# Mutating a minibinder against a Bacteroidota phosphatidylinositol kinase

The target is a phosphatidylinositol kinase from Bacteroidota, or possibly one domain of it.

Target sequence: MRQRAKVMYRDQLAGYLEKYDEGYRFTYENEYLSGNNPRPVSLTLPLSEYAYTSRVLFSFFDGLIPEGWLLNIARQEWHLKGTDRFELLITLCRDTIGAVTVFPVEEADHG

Starting binder sequence: SEREEIERQIEETRERIRETMRKLKETHRQIQEVKASPDKSEANERRLRRLKARFRALLKRYLRLKRRLYRLLERRSQ

Folding the sequences together gives this model.
Amino acid sequence: MRQRAKVMYRDQLAGYLEKYDEGYRFTYENEYLSGNNPRPVSLTLPLSEYAYTSRVLFSFFDGLIPEGWLLNIARQEWHLKGTDRFELLITLCRDTIGAVTVFPVEEADHG
Amino acid sequence: SEREEIERQIEETRERIRETMRKLKETHRQIQEVKASPDKSEANERRLRRLKARFRALLKRYLRLKRRLYRLLERRSQ
């Protein structure tokens, strides 16, 4: 099963972060790459037409997840289960204001 | 210099993060006190809801500050 999240840079859709059984994929949107003065979401994920793949969550996204005491409290108060880093990311970091935000994506978008 | 400005912004952001963490811990303590109270009145439930809302707002601030710090550290390493 594949899970997918929109990755925004400010107000623009920069790309998609996907999780599947063997790892993660991050792909910039072509429209974003073609825009006026596009910026990478992180220096560790330079602008590219090609997808990035990794067996573990890319460090930029993983670094957005709270850790330690704060993570424990957030899991307790919002009834988050497990240690799935992708689920933690899309649940805890969805509503933040900043240059990069992550949103879960519904099942297939309309074609 | 640009380097000096980036270092200043890093230190300022770290201080704001520390302050926000202190507020998160205090708000959490207050939440635990209300939860431990045998008083299940409507007033006490309203207080709990307000404290949880404050905690959530502080958490959002903490996460925004952490992202700002990350970007500043990236700029410094350029």
């Amino acid at each position: 099963m594949r899970q997918r999240a929109k990755v925004m840079y400010r107000d623009q859709l920069a790309g998609y972060l996907e999780k599947y059984d063997e790892g993660y994929r991050f792909t910039y949107e072509n429209e974003y790459l073609s825009g006026n003065n596009p910026r990478p979401v992180s220096l560790t994920l330079p602008l590219s037409e090609y997808a990035y793949t990794s067996r573990v969550l890319f460090s930029f996204f993983d670094g957005l997840i709270p850790e330690g005491w704060l993570l424990n409290i957030a899991r307790q108060e919002w009834h988050l289960k497990g240690t799935d880093r992708f689920e933690l990311l899309i649940t805890l970091c969805r509503d933040t204001i900043g240059a990069v935000t992550v949103f879960p994506v519904e099942e297939a978008d309309h074609g | 210099s640009e380097r000096e400005e980036i270092e200043r912004q890093i230190e300022e952001t770290r201080e704001r993060i520390r302050e926000t963490m202190r507020k998160l811990k205090e708000t959490h303590r207050q939440i635990q006190e209300v939860k431990a109270s045998p008083d299940k009145s409507e007033a006490n439930e309203r207080r709990l809801r307000r404290l949880k809302a404050r905690f959530r707002a502080l958490l959002k601030r903490y996460l925004r500050l952490k992202r700002r710090l990350y970007r500043l550290l990236e700029r410094r390493s350029q």

Every structure and outcome here is a computed prediction, with nothing measured in a laboratory.

1. The first candidate makes Lys52→Glu and Arg56→Lys in helix 2 of the starting binder, the initial running best. Lys52 grazes target Glu77, and Arg56 rests against target Trp78. From what the model says, the pair likely diminishes binding. No reliable complex emerges, so explanations are tentative: the new glutamate may repel Glu77, and lysine may cover the tryptophan less well than arginine's flat guanidinium group.

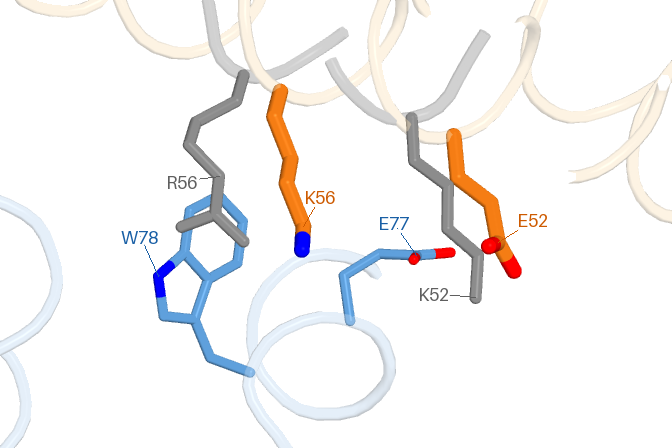
Arg56→Lys and Lys52→Glu near target Glu77 and Trp78, with old side chains in gray, new ones in orange and target residues in blue. Throughout, dashed lines are the polar contacts of just the one model drawn; the text counts only contacts that most of the models share.

2. In binder helix 1, His28→Met replaces a ring lying against target Trp69 and Ile73, while Lys35→His replaces the salt-bridge partner of target Glu77. If these mutations are made, binding is likely to be poorer. The model cannot place the binder with confidence. Losing the ring or the positive charge could be responsible.

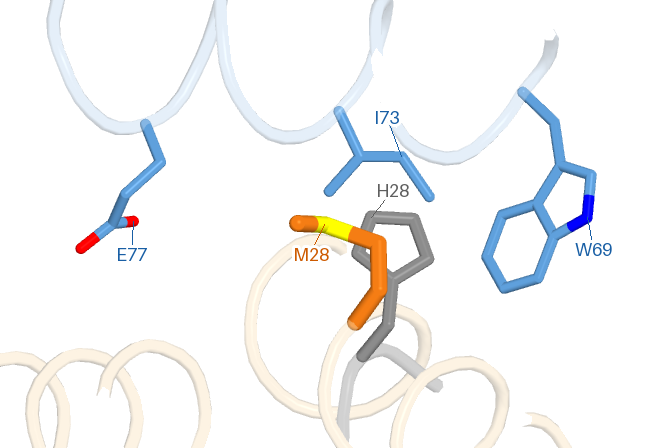
His28→Met beside target Trp69, Ile73 and Glu77.

3. This candidate combines Lys25→Asn in helix 1 with Leu63→Tyr and Arg67→Lys in helix 2. Lys25 touches target Trp69, and Leu63 touches target Pro66. Arg67 lies against target Leu64 and Ile97, hydrogen bonding to Thr96 and the Ile97 backbone. The mutant should bind less avidly than the running best. Its placement is uncertain; tyrosine may be too bulky, or lysine unable to reproduce arginine's hydrogen bonds.

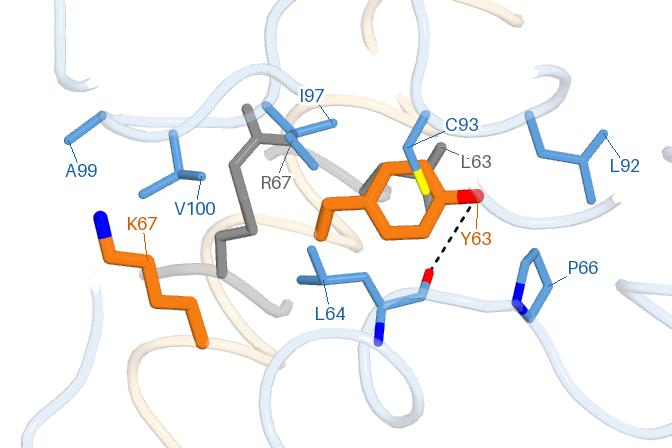
Arg67→Lys and Leu63→Tyr with target residues including Leu64, Pro66 and Ile97.

4. Leu59→Phe and Leu63→Met alter successive turns of binder helix 2, where Leu59 meets target Leu70 and Trp78 and Leu63 meets target Pro66. The model suggests that the pair enhances binding, and it becomes the running best. Phe59 contacts target Pro66, Leu70 and Leu92, while Met63 keeps Pro66 and adds target Cys93. A larger ring and a flexible nonpolar chain plausibly fill this hydrophobic patch more fully, though their contributions cannot be separated.

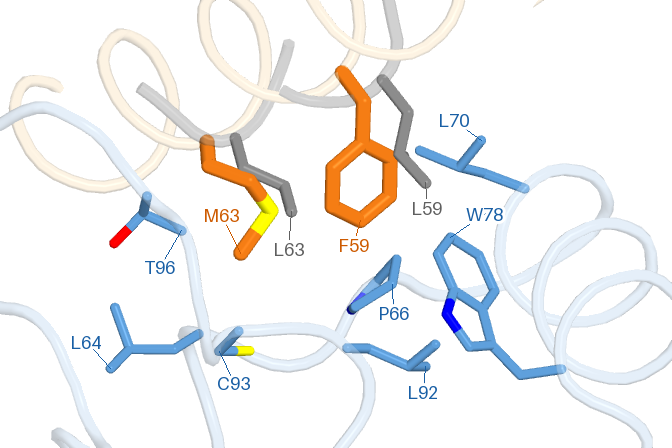
Leu59→Phe and Leu63→Met among target Pro66, Leu70, Trp78, Leu92 and Cys93.

5. Next come Lys35→Ser in helix 1 and Tyr62→Gln and Arg64→Pro in helix 2. Lys35 now has no persistent partner, Tyr62 leans on target Leu70, and Arg64 on target Ile97. With these mutations, binding is likely to be comparable, and the running best stands. Gln62 only brushes Leu70 and Pro64 makes no lasting contact, but binder Arg56 gains a hydrogen bond to the target's Glu77 backbone. That may compensate, although tolerance of proline within a helix is surprising.

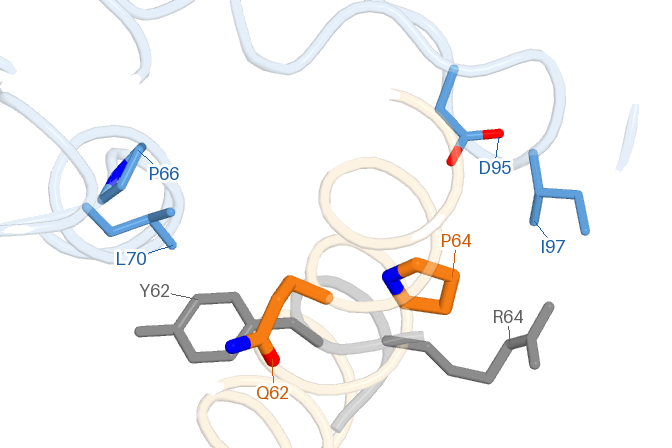
Arg64→Pro and Tyr62→Gln near target Pro66, Leu70, Asp95 and Ile97.

6. His28→Asn changes the binder residue against target Trp69 and Ile73, and Arg64→Glu reverses the charge beside target Ile97. This mutant is expected to bind less avidly than the running best. Asn28 keeps histidine's partners, whereas Glu64 leaves Ile97 and just reaches target Thr96. Since proline also gives up Ile97 without an evident penalty, the cause may instead be negative charge near target Asp95, or the smaller side chain at binder position 28.

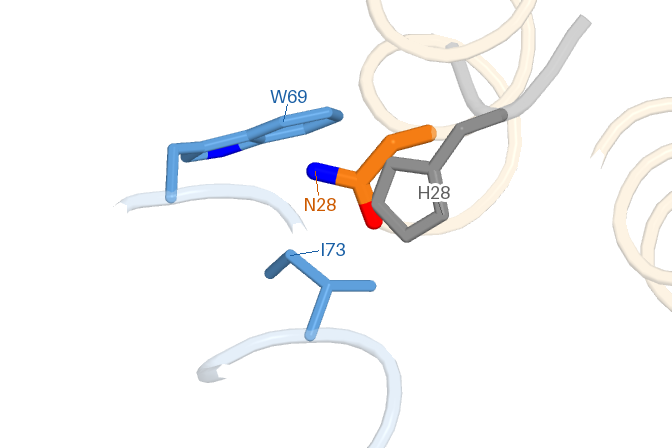
His28→Asn beside target Trp69 and Ile73.

7. Phe59→Leu restores the binder's original residue where the ring meets target Pro66, Leu70 and Leu92, and Arg67→Lys changes a contact with target Leu64. According to the model, the pair likely diminishes binding. No dependable arrangement is found. Removing the ring may undo some of candidate 4's packing, but Lys67 also appears in candidate 3 and could share the blame.

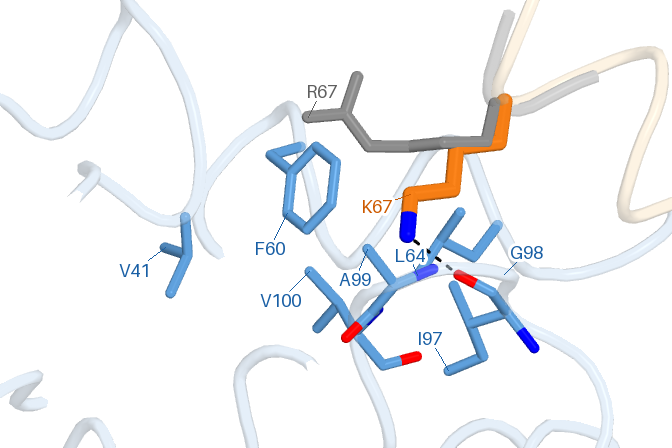
Arg67→Lys with target residues including Phe60, Leu64, Ile97 and Val100.

8. Lys25→Asn is paired with Glu74→Asn, near the end of binder helix 2. Lys25 lies against target Trp69; Glu74 touches target Leu43 and hydrogen bonds to its backbone and to target Ser42. If both mutations are made, binding is likely to be poorer. The new contacts cannot be trusted, but asparagine, shorter and uncharged, may fail to reach the loop that glutamate holds.

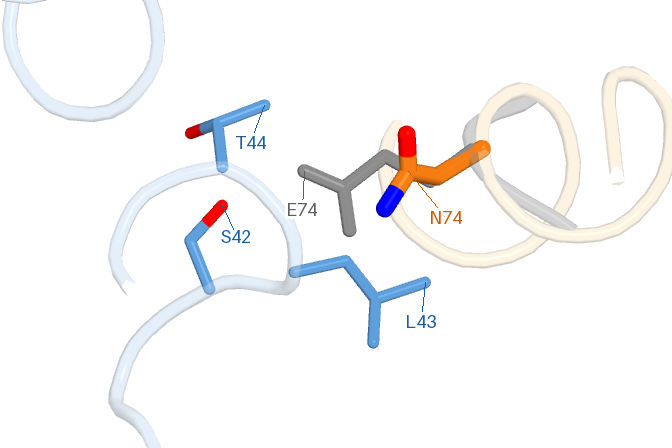
Glu74→Asn, overlaid on the earlier design's pose, near target Ser42, Leu43 and Thr44.

9. This candidate carries Ile6→Leu and Lys25→Asp in helix 1 and Arg67→Val in helix 2. Ile6 has no regular target contact, Lys25 touches target Trp69, and Arg67 touches target Leu64. The mutant should bind far more avidly than the running best, and it takes that place. Leu6 remains unengaged, Asp25 keeps Trp69, and Val67 only skims Leu64. Elsewhere, binder His28 gains a hydrogen bond to target Glu77, binder Phe55 meets target Trp78, and binder Arg71 meets target Tyr9. Binder Leu24 and His28 leave Trp69, and binder Met63 leaves target Pro66. Replacing a long, charged arginine with compact valine may let the helices settle differently, but no single mutation can be credited.

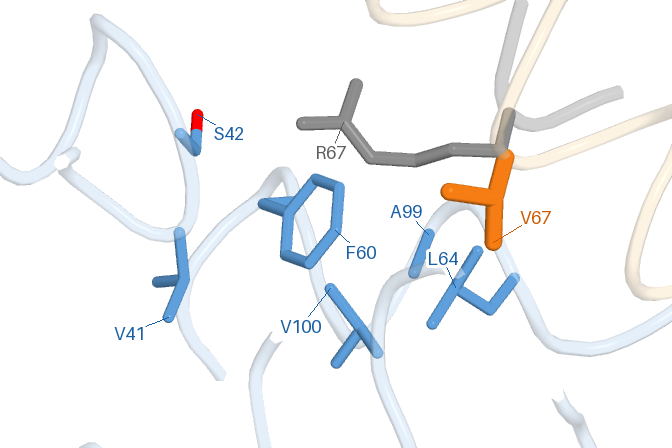
Arg67→Val with target residues including Val41, Phe60, Leu64 and Val100.

10. His28→Tyr is combined with Lys66→Arg in helix 2. Binder His28 touches target Ile73 and hydrogen bonds to Glu77, while binder Lys66 bonds to the backbone of target Gly63. From what the model says, the pair likely diminishes binding greatly. Tyr28 keeps Ile73 but bonds to target Gln76 instead, and Arg66 preserves the backbone bond. Binder Met21 loses target Leu70, binder Arg71 its bond to the target's Pro40 backbone, and binder Glu74 its packing against target Ser42. Such scattered losses suggest that the whole binder shifts.

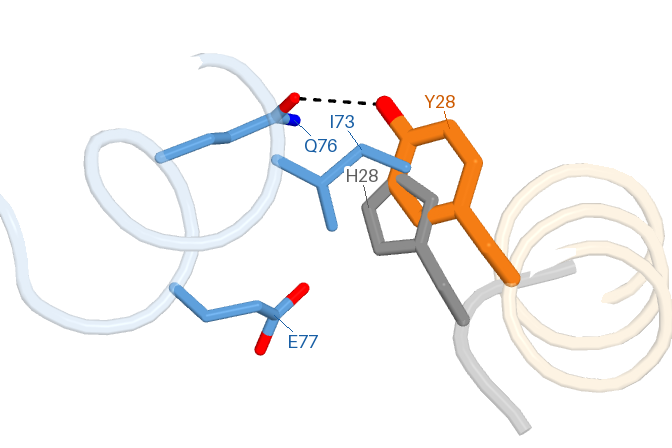
His28→Tyr beside target Ile73, Gln76 and Glu77.

11. Here His28→Tyr comes with Pro38→Glu in the binder's loop and Tyr70→Val in helix 2. His28 engages target Ile73 and Glu77, Pro38 has no stable partner, and Tyr70 grazes target Gly63. With these changes, binding is likely to be comparable, so none is kept. Tyr28 again bonds to target Gln76, Glu38 stays free, and Val70 sits against target Phe60 and Leu64. Binder Tyr62 and Arg75 gain target Pro66 and Leu43, respectively. The added nonpolar contact may offset a cost of Tyr28.

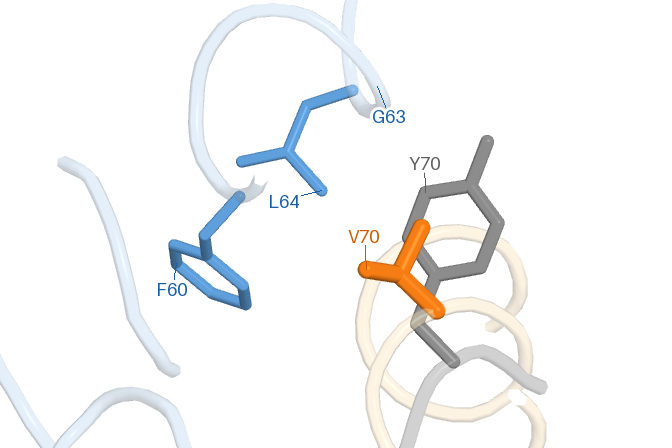
Tyr70→Val near target Phe60, Gly63 and Leu64.

12. Arg14→Thr, at a helix 1 position without lasting target contact, accompanies His28→Tyr, beside target Ile73 and Glu77. The mutant should bind far less avidly than the running best. Thr14 gains no partner, Tyr28 moves its hydrogen bond to target Gln76, and binder Met21 again loses target Leu70. The resemblance to candidate 10 suggests that tyrosine displaces helix 1, though threonine's low helix propensity may also matter.

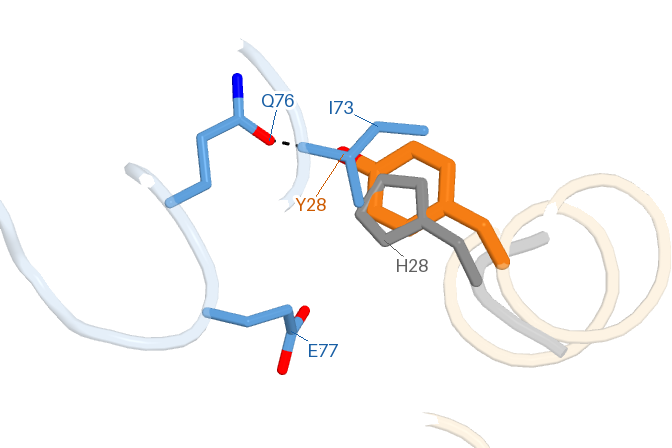
His28→Tyr with target Ile73, Gln76 and Glu77.

13. Asp25→Tyr and His28→Tyr put large rings on neighboring turns of binder helix 1, where Asp25 meets target Trp69 and His28 meets target Ile73 and Glu77. The model indicates that the pair likely weakens binding. Tyr25 retains Trp69, and Tyr28 retains Ile73 while bonding to target Gln76. Binder Tyr62 gains target Pro66, but binder Met21 and Phe55 lose target Leu70 and Trp78, respectively. The extra bulk appears to disturb existing packing.

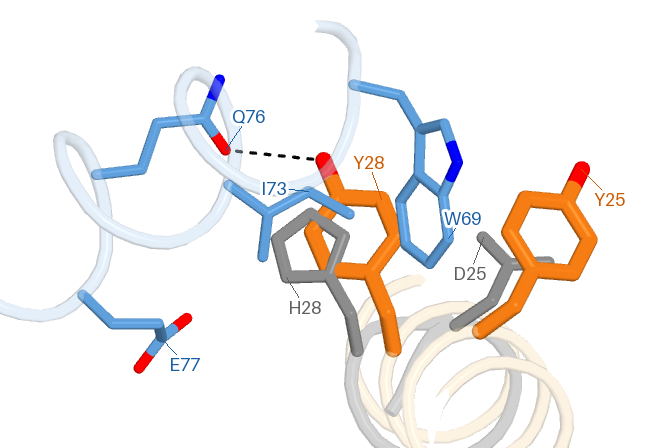
His28→Tyr and Asp25→Tyr near target Trp69, Ile73, Gln76 and Glu77.

14. His28→Tyr and Tyr70→Val now appear without the loop mutation. His28 contacts target Ile73 and Glu77, and Tyr70 scarcely reaches target Gly63. If both are made, binding is likely to be comparable, and the running best is unchanged. Tyr28 bonds to target Gln76, Val70 meets target Phe60, and binder Tyr62 gains target Pro66. Agreement with candidate 11 implies that Pro38→Glu matters little and that valine may be balancing tyrosine's cost.

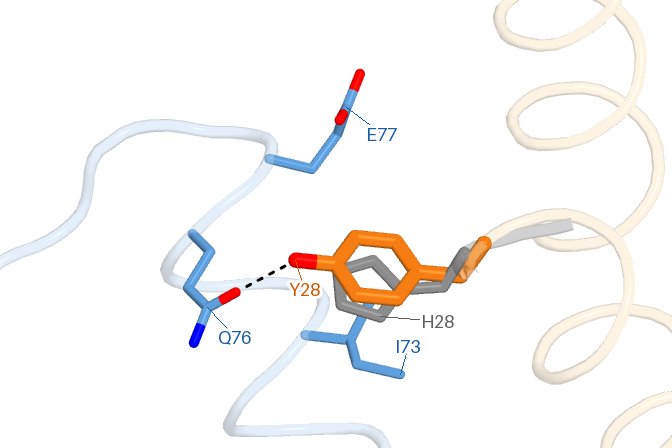
His28→Tyr alongside target Ile73, Gln76 and Glu77.

15. Phe59→Leu, Arg64→Lys and Glu74→Lys all lie along binder helix 2. Phe59 now nestles among target Pro66, Leu70, Ala74, Trp78 and Leu92. Arg64 touches target Ile97, and Glu74 hydrogen bonds to target Ser42 and the Leu43 backbone. The mutant is predicted to bind far less avidly than the running best. It has no credible placement, perhaps because it both shrinks a hydrophobic anchor and replaces a hydrogen-bond acceptor with a donor.

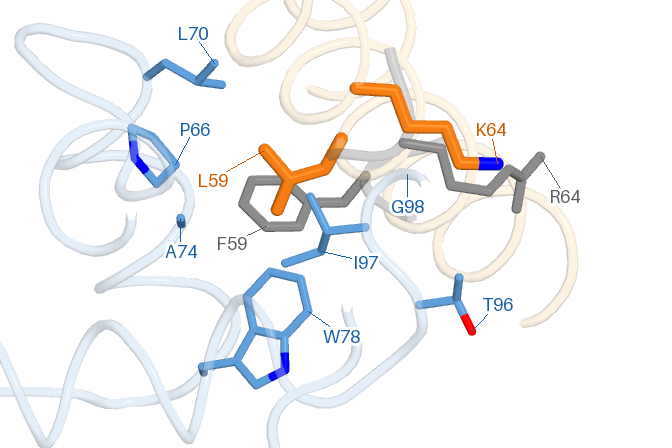
Phe59→Leu and Arg64→Lys with target residues including Pro66, Leu70, Trp78 and Ile97.

16. Arg16→Glu changes a helix 1 residue with no consistent target partner, and Tyr70→Val replaces the ring that brushes target Gly63. From what the model says, the pair likely enhances binding, and it becomes the running best. Glu16 stays unengaged, while Val70 rests against target Phe60. Together with candidates 11 and 14, this suggests that a compact nonpolar side chain fits here better than tyrosine, although a charge effect from Glu16 remains possible.

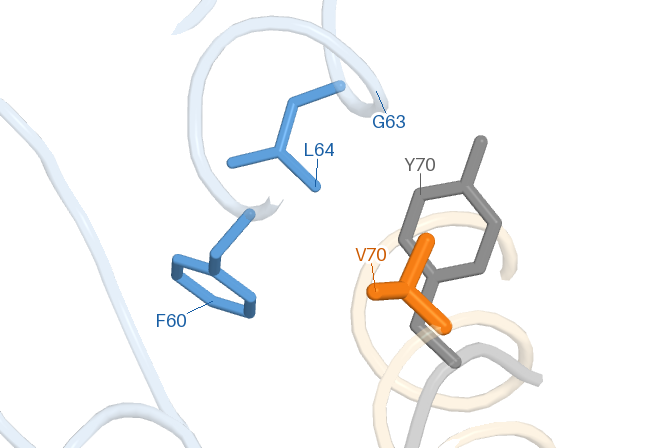
Tyr70→Val beside target Phe60, Gly63 and Leu64.

17. The next mutations are Arg64→His and Glu74→Ile. Binder Arg64 lies along target Ile97 and Gly98, while binder Glu74 touches and hydrogen bonds to target Ser42 and Leu43. If they are made, binding is likely to be much poorer. His64 keeps Ile97 and bonds to its backbone, but Ile74 retains only nonpolar contact with Leu43. Loss of the carboxylate's hydrogen bonds is the likelier cause, consistent with candidates 8 and 15, though Glu74 is never changed alone.

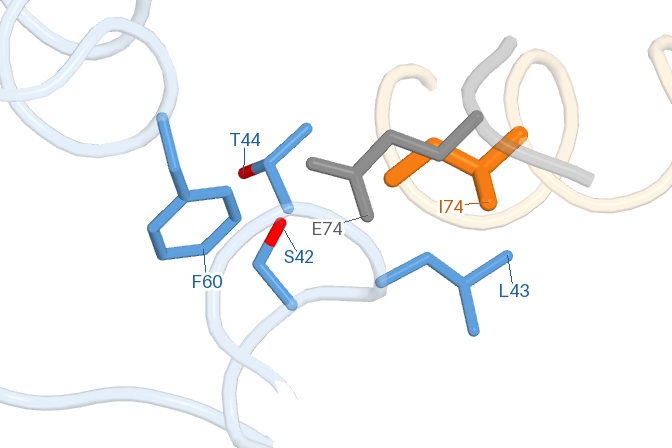
Glu74→Ile near target Ser42, Leu43, Thr44 and Phe60.

18. His28→Tyr is paired with Arg64→Lys. In the running best, His28 touches only target Ile73, and Arg64 touches target Ile97 and Gly98. This mutant should bind less avidly. Tyr28 adds a hydrogen bond to target Gln76, Lys64 keeps only Ile97, and binder Phe55 loses target Glu77. Histidine has no bond to Glu77 to lose here, so altered packing is a more consistent explanation for the Tyr28 results than the loss of that bond.

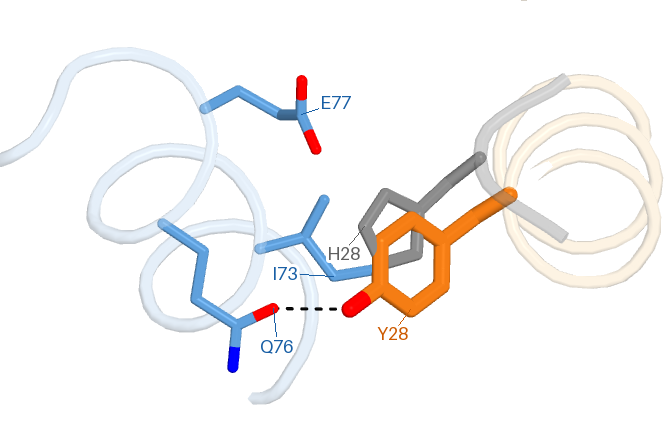
His28→Tyr near target Ile73, Gln76 and Glu77.

19. Asp25→Asn, against target Trp69, is joined by Arg71→Lys in helix 2. Binder Arg71 touches target Tyr9 and hydrogen bonds to it and to the target's Pro40 and Val41 backbone, while sitting near the like charge of target Arg39. By the model's account, the pair likely has no appreciable effect on binding, and it is not kept. Asn25 retains Trp69, and Lys71 keeps the Tyr9 packing and the Val41 bond. Relief of repulsion from Arg39 may balance the lost hydrogen bonds.

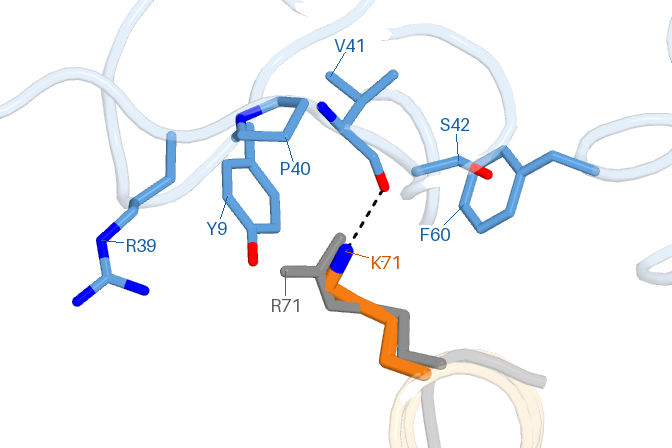
Arg71→Lys with target residues including Tyr9, Arg39, Pro40 and Val41.

The best design overall is candidate 16, which is predicted to bind far better than the start and has a confidently modelled interface. It carries Ile6→Leu, Arg16→Glu, Lys25→Asp, Leu59→Phe, Leu63→Met, Arg67→Val and Tyr70→Val.

Final binder sequence: SEREELERQIEETREEIRETMRKLDETHRQIQEVKASPDKSEANERRLRRLKARFRALFKRYMRLKVRLVRLLERRSQ

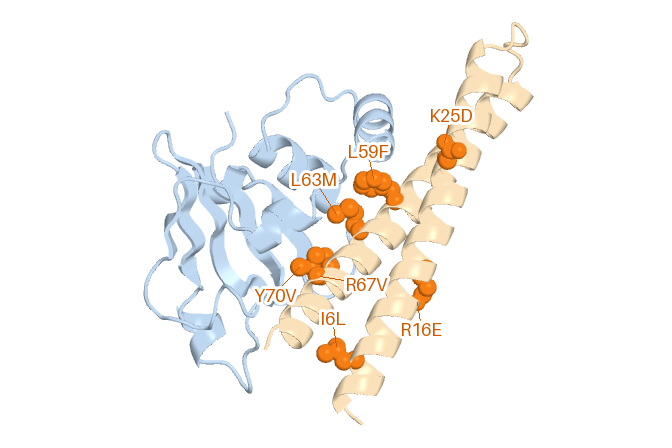
The final complex, with the target in pale blue, the binder in pale orange and side chains that differ from the start as orange spheres.

Against this target, the predictions favor a nonpolar stripe along binder helix 2. An aromatic ring at position 59 sits among target Pro66, Leu70, Ala74, Trp78 and Leu92, flanked by binder Phe55 and Tyr62. Flexible methionine at 63 reaches target Leu64, Cys93 and Thr96, and compact valines at 67 and 70 cover target Leu64, Val100 and Phe60. On helix 1, binder Met21 and Leu24 add hydrophobic contact with target Leu70, and histidine is preferred at 28, against target Ile73.

The favored polar contacts are a glutamate at binder position 74, for target Ser42 and the Leu43 backbone, and long hydrogen-bond donors at 66 and 71, for the target backbone at Gly63 and Val41. Binder position 25 appears to accept aspartate or asparagine. Because the mutations come in groups, individual preferences remain inferences, but the predictions argue against replacing the binder's Glu74, shrinking its Phe59, putting tyrosine at 28 or keeping a long positive side chain at 67.